# Minibinder substitutions against an OmpR/PhoB-type domain

The binder covered a mostly helical surface of an OmpR/PhoB-type domain-containing protein from Bacillota, where small and polar residues lay among arginines and lysines, bordered by strands and loops.

Target sequence: MNPVEIDKHIFYDPEQKKLICDHKTIELTPYQTKILDLLVKADGHVVLRKDLMIALWQTEQYIGAGTLTTHISRLRQKLKKETGTPIICTAKGKGYYVPQTVEK

Starting 82-residue binder: SDEDDLIEEIALMLFYEAVRENPKEAEKIFEEVFEMYAAIMRRRNGDSAATEERIRDFREMLKDFSDDVLDELEAEEEEEEQ

Backbone model:
């Protein structure tokens, strides 16, 4: 799978599972990497909250209140600080997505 | 630090639990959690410019978190009524 352009100067390499901004690799935790990988591979489509929870924790039950929401918020803030863009969008009432942006 | 990251996580989870119990008080709970976080960070790390920047960053994150929490709770309510 070819590198995905998320925004100007921001790319995700799905084979190496690396986020790159202005030619620099952005350090992500394993959970942050898994979240971003799932959202980018959805090609701009919404990934439901329950589907993310199943992929991350093998269950949508008993993970603790707000655990996914906490991980998303912290990742979004990190991406904003590191790249200038939060990258991850909320689809109200459903889940999350990463918009696809292609220059030219 | 690890400890600052833990304080942040606790504050977010306290916000979540309080708003889940009383969603109509979300604005009041927001201010209470933010002031608690700011007080803790100033006590631990001082009043430096770096500490104040982290406090401002947390407020921004808490705002985004609050929006997602309220959206999540509304979606759960709709599912239960079907």
């Amino acid at each position: 799978m070819n590198p995905v352009e998320i925004d100007k100067h921001i790319f995700y390499d799905p084979e190496q599972k690396k986020l790159i901004c202005d030619h620099k690799t952005i350090e992500l935790t394993p959970y942050q990497t898994k979240i971003l990988d799932l959202l980018v591979k959805a090609d701009g489509h919404v990934v439901l909250r329950k589907d993310l929870m199943i992929a991350l924790w093998q269950t949508e039950q008993y993970i603790g209140a707000g655990t996914l929401t906490t991980h998303i918020s912290r990742l979004r803030q990190k991406l904003k600080k590191e790249t200038g863009t939060p990258i991850i969008c909320t689809a109200k009432g459903k889940g999350y997505y990463v918009p696809q942006t292609v220059e030219k | 630090s690890d400890e600052d990251d833990l304080i942040e996580e606790i504050a977010l989870m306290l916000f979540y639990e309080a708003v889940r119990e009383n969603p109509k008080e979300a604005e009041k709970i927001f201010e209470e959690v933010f002031e608690m976080y700011a007080a803790i960070m100033r006590r631990r790390n001082g009043d430096s410019a770096a500490t104040e920047e982290r406090i401002r960053d947390f407020r921004e994150m808490l705002k985004d978190f609050s929006d997602d929490v309220l959206d999540e709770l509304e979606a759960e309510e709709e599912e239960e009524e079907q």

All structures and binding outcomes here came from computation, and none was measured.

Initially, binder helix 1 lay against target A65, G66, T70 and R74, while helix 3 ran from target K81 past S73 and T69 to R49 and K92. Each step made substitutions in the binder and was compared with the working design, the best so far.

## Step 1: M13T/E60W

M13T/E60W was predicted to stabilize the complex and became the working design. In helix 3, E60 had formed a salt bridge with target K80, whereas W60 packed against R76, Q77, K80 and P86. A broad indole ring can cover the nonpolar stems of such long side chains. In helix 1, T13 lost methionine's contact with target G66. Tryptophan was the likelier contributor, though it was not tested alone.

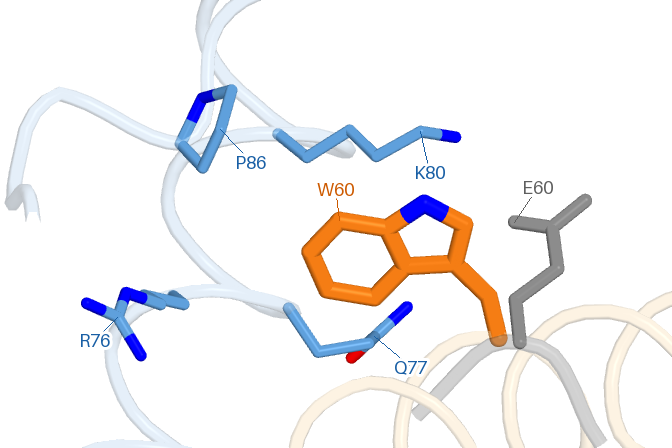
E60W beside target R76, Q77, K80 and P86, with the old side chain gray, the new one orange and target residues blue. Dashes in these pictures mark polar contacts in a single prediction; the description keeps to bonds found in a majority of the models.

## Step 2: M61Q/D71Q

M61Q/D71Q scored far below the working design, and the model could not place it reliably. Both positions lay in helix 3: M61 had packed against target S73, R74 and Q77, and D71 had touched K92 and hydrogen-bonded to the G93 backbone. A polar amide may have been a poor replacement for methionine's nonpolar packing.

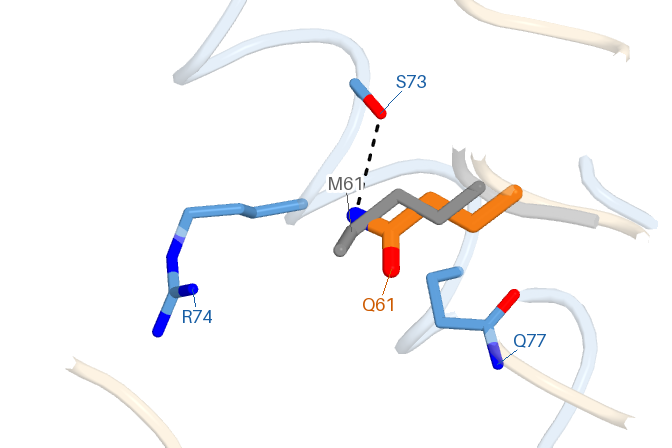
M61Q with target S73, R74 and Q77.

## Step 3: E8K/F65L

For E8K/F65L, the predicted effect was strongly negative. The charge reversal in helix 1 removed a salt bridge with target R74, leaving K8 only grazing Q77. In helix 3, L65 kept phenylalanine's contacts with target T69, T70 and S73, so suspicion fell on the added positive charge near an already basic surface.

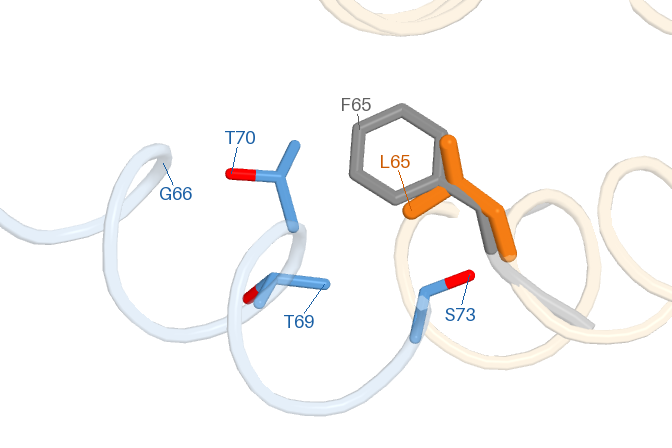
F65L with target G66, T69, T70 and S73.

## Step 4: E9S/D68P

E9S/D68P was predicted to be severely damaging, and its binding position was uncertain. Binder E9 had only brushed target R74, but D68 had made a salt bridge with R76 and a hydrogen bond with T90. Proline can supply neither and may also have distorted helix 3.

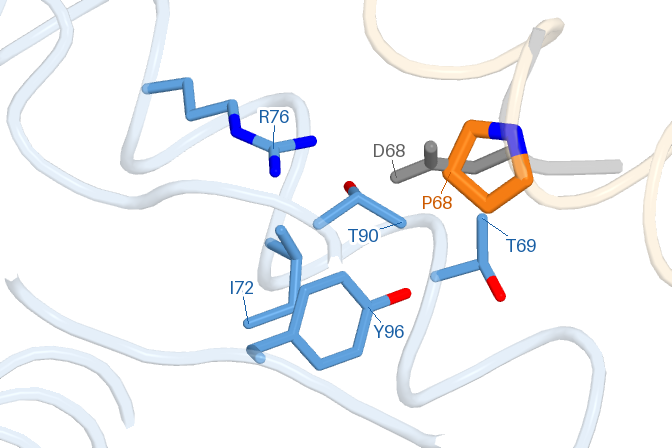
D68P laid onto the earlier design's pose, with target T69, I72, R76, T90 and Y96.

## Step 5: E9F/N22R

E9F/N22R scored about level with the working design and was not kept. Position 9 exchanged a marginal contact with target R74 for an equally faint one with T70. Binder position 22, in a loop, had no lasting target contact before or after.

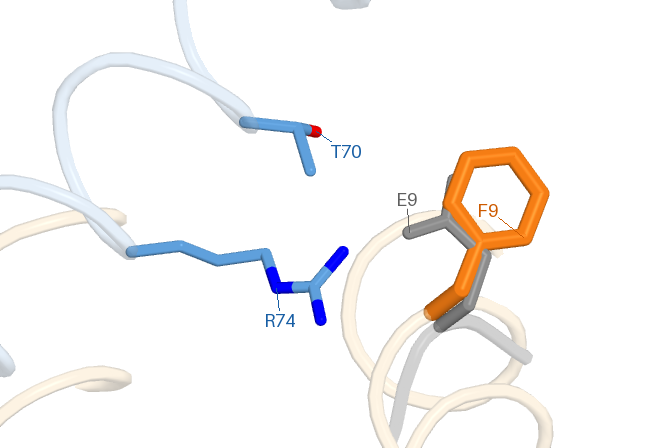
E9F with target T70 and R74.

## Step 6: E9F/F65V

E9F/F65V was predicted to be advantageous and became the working design. This time F9 packed against target T70, H71 and R74, and binder L12 settled onto T70 and R74. V65 touched only T69, giving up T70 and S73. Since E9F had brought no gain alongside N22R, the smaller valine may have made room for helix 1 to seat its new ring.

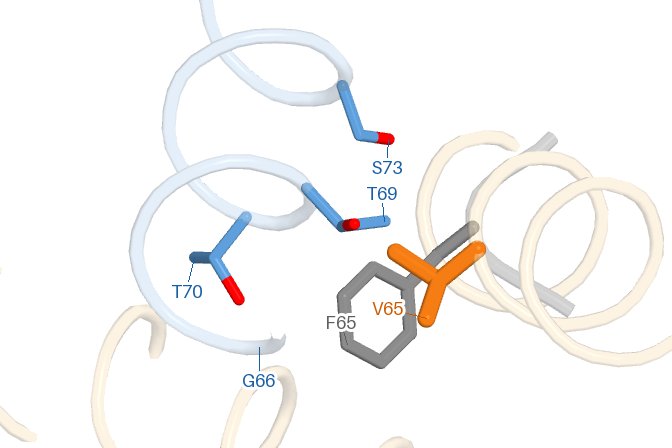
F65V with target G66, T69, T70 and S73.

## Step 7: D64P/E72W

D64P/E72W was predicted to destabilize the complex greatly. Binder D64 had hydrogen-bonded to target S73 and paired with R76, whereas P64 scarcely reached R76. W72 still packed on target R49 but lost the salt bridge. Those polar losses and a proline within helix 3 were all plausible causes.

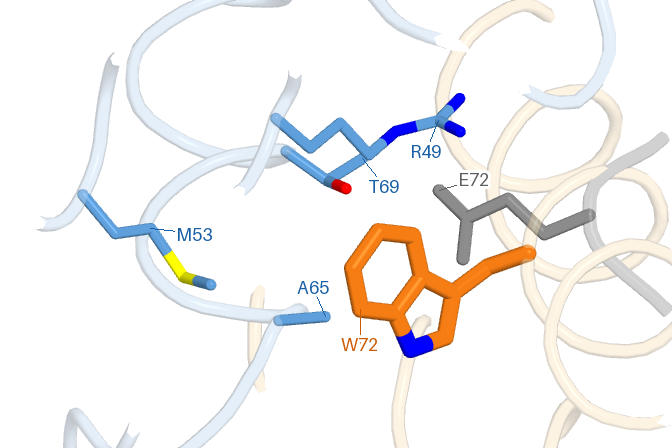
E72W with target R49, M53, A65 and T69.

## Step 8: F9M/E17D

F9M/E17D was predicted to be tolerated, without gain, and was set aside. M9 covered target T70, H71 and R74 as phenylalanine had, suggesting that nonpolar bulk mattered more than aromaticity. Position 17, also in helix 1, made no steady target contact in either form.

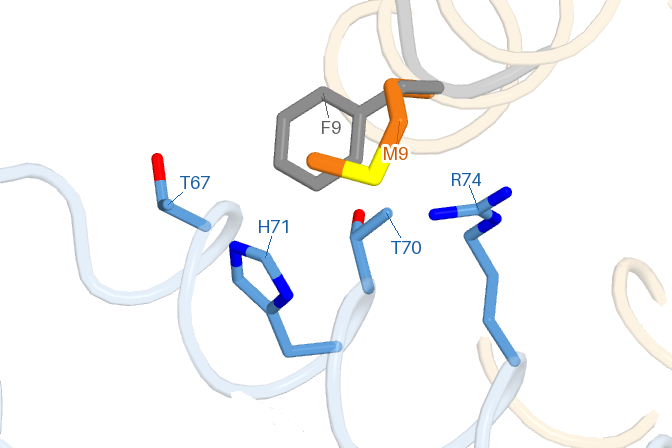
F9M with target T67, T70, H71 and R74.

## Step 9: T13I/E53K

T13I/E53K scored below the working design. By now, binder T13 packed on target G66 and hydrogen-bonded to T70; isoleucine, lacking a hydroxyl, merely packed on T70. In helix 3, K53 lost glutamate's salt bridge with target K81, and binder D57 lost its own. Either substitution could have accounted for the decline.

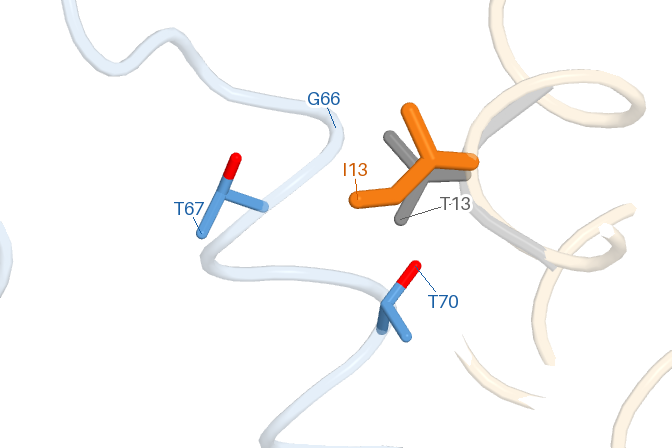
T13I with target G66, T67 and T70.

## Step 10: F9E/V65H

The predicted effect of F9E/V65H was sharply negative. E9 formed a salt bridge with target R74 but gave up the packing across T70, H71 and R74. H65 reached target T69, T70 and S73, hydrogen-bonding to the last. These polar contacts apparently did not compensate for losing the large nonpolar/small pairing from step 6.

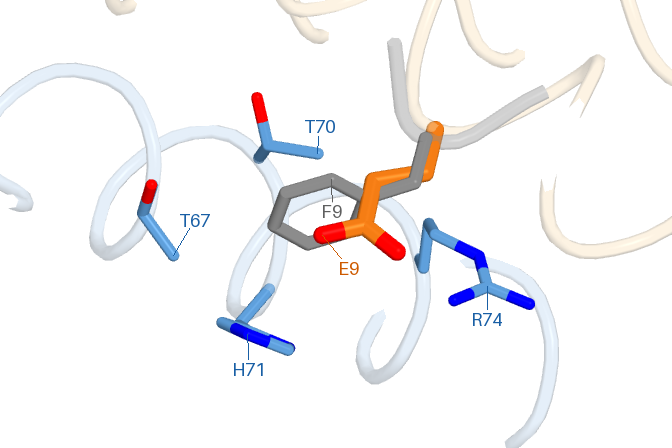
F9E with target T67, T70, H71 and R74.

## Step 11: E8L/L12F

E8L/L12F scored far below the working design. L8 replaced the salt bridge to target R74 with packing, and F12 kept T70 but lost R74. Binder F9 also came away from T70, H71 and R74, perhaps crowded by a second ring one helical turn away.

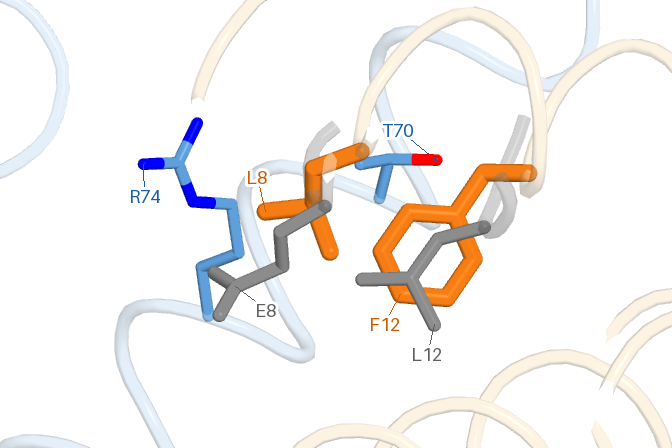
L12F and E8L with target T70 and R74.

## Step 12: L12I/E53I

L12I/E53I was predicted to destabilize the complex. I12, branched closer to the backbone than leucine, retained target T70 but no longer packed on R74. Uncharged I53 lost the salt bridge and hardly met target K81. The two losses could not be separated.

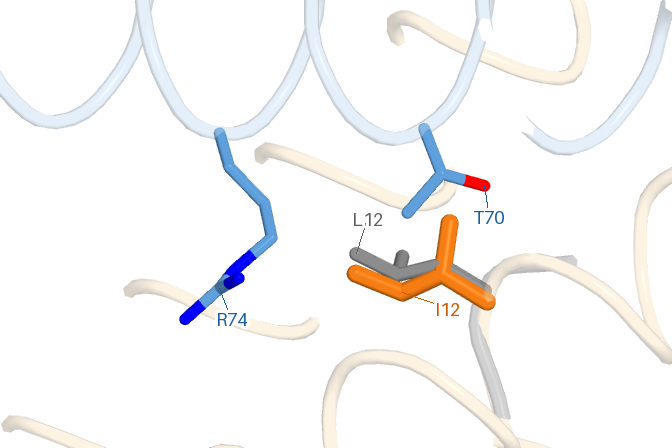
L12I with target T70 and R74.

## Step 13: T13L/W60E

T13L/W60E was predicted to be damaging. L13 kept contact with target G66 but could not hydrogen-bond to T70. E60 only skimmed Q77 and K80, giving up tryptophan's broad coverage without regaining the original salt bridge.

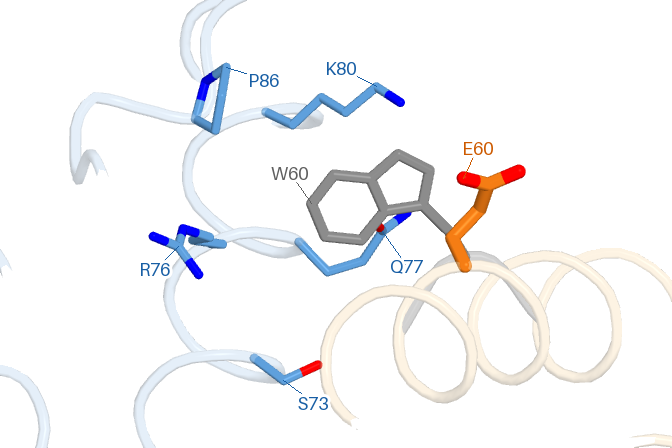
W60E with target S73, R76, Q77, K80 and P86.

## Step 14: T13M/W60E

T13M/W60E, which reversed step 1, scored below the working design. M13 packed on target G66 and T67 without the T70 hydrogen bond, and E60 again made little contact. Binder D68 also lost its links to R76 and T90. The result supported T13 and W60 as a pair without apportioning credit.

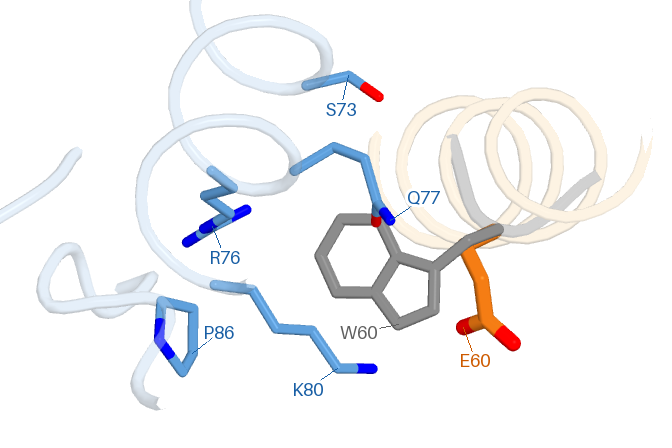
W60E with target S73, R76, Q77, K80 and P86.

## Step 15: T13S/D71W

For T13S/D71W, the predicted effect was roughly neutral, and the working design stayed. S13 lost target G66 but preserved the T70 hydrogen bond, consistent with the hydroxyl being the useful feature. W71 packed on target T90 and K92, while binder E74 lost its salt bridge with K92, possibly offsetting any benefit.

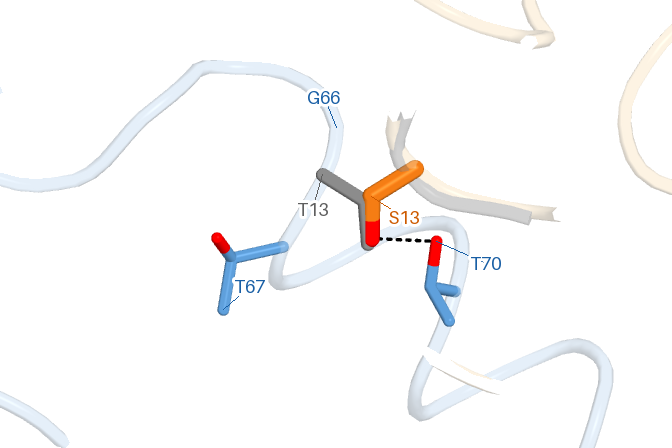
T13S with target G66, T67 and T70.

## Step 16: M36R/E72M

M36R/E72M was predicted to stabilize the complex and was carried forward. M72 gave up the salt bridge with target R49 but packed on R49 and G93. Binder D68 took over that salt bridge and hydrogen-bonded to T69, leaving R76 and T90. This rearrangement may explain the gain, though an indirect effect of R36, in helix 2 and without steady target contact, could not be excluded.

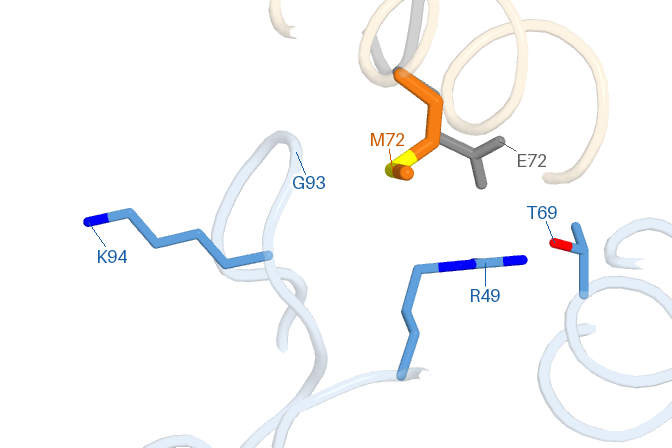
E72M with target R49, T69, G93 and K94.

## Step 17: F9H/Y16L

F9H/Y16L was predicted to be highly damaging. The more polar H9 held no steady target contact, and L16 kept A65 and G66 but lost tyrosine's reach to T69. Binder L12 and T13 also lost their hold on target T70, suggesting that helix 1 had loosened more widely.

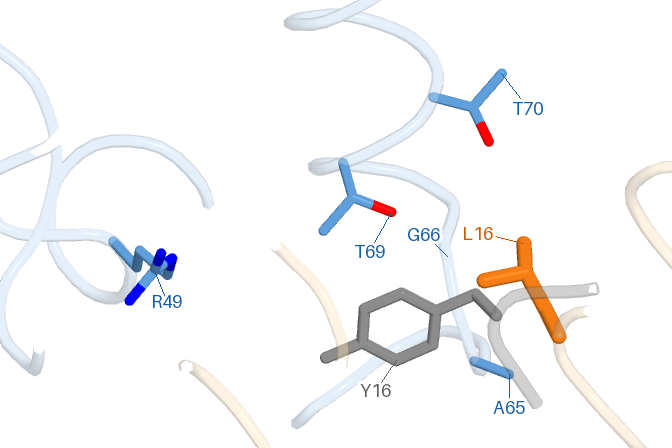
Y16L with target R49, A65, G66, T69 and T70.

## The resulting design

The best design came from step 16 and carried E9F/M13T/M36R/E60W/F65V/E72M. It scored far above the start, with a confidently predicted interface.

Final sequence: SDEDDLIEFIALTLFYEAVRENPKEAEKIFEEVFERYAAIMRRRNGDSAATEERIRDFRWMLKDVSDDVLDMLEAEEEEEEQ

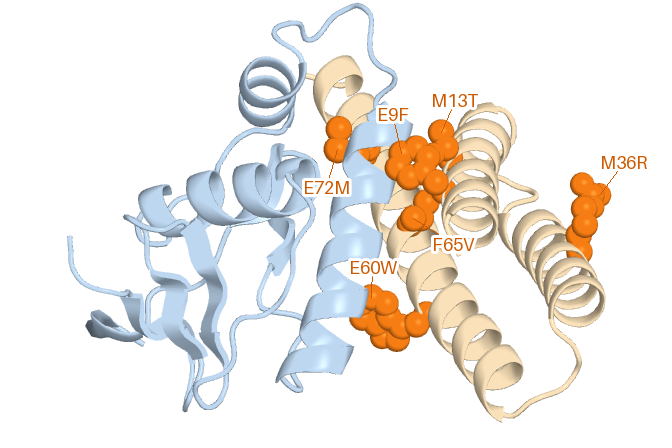
The whole final complex, with the target pale blue, the binder pale orange and side chains that differ from the start as orange spheres.

## What the predictions favored

Substitutions came in pairs, so these preferences are inferences. On binder helix 1, the predictions favored phenylalanine or methionine at 9 and leucine at 12 over target T70 and R74, a small hydroxyl residue at 13 for T70, and tyrosine at 16 over A65, G66 and T69.

On helix 3, they favored tryptophan at 60 across target R76, Q77, K80 and P86, methionine at 61 against S73, R74 and Q77, a compact valine at 65 on T69, and methionine at 72 beside R49 and G93. Acidic binder residues complemented this packing: D5 and E8 paired with target R74, E53 and D57 with K81, D64 with R76, and D68 with R49.

The predictions argued against proline within helix 3, removing or reversing the charges at binder 8 and 53, polar replacements at 9 or 61, and extra bulk at 12 or 65.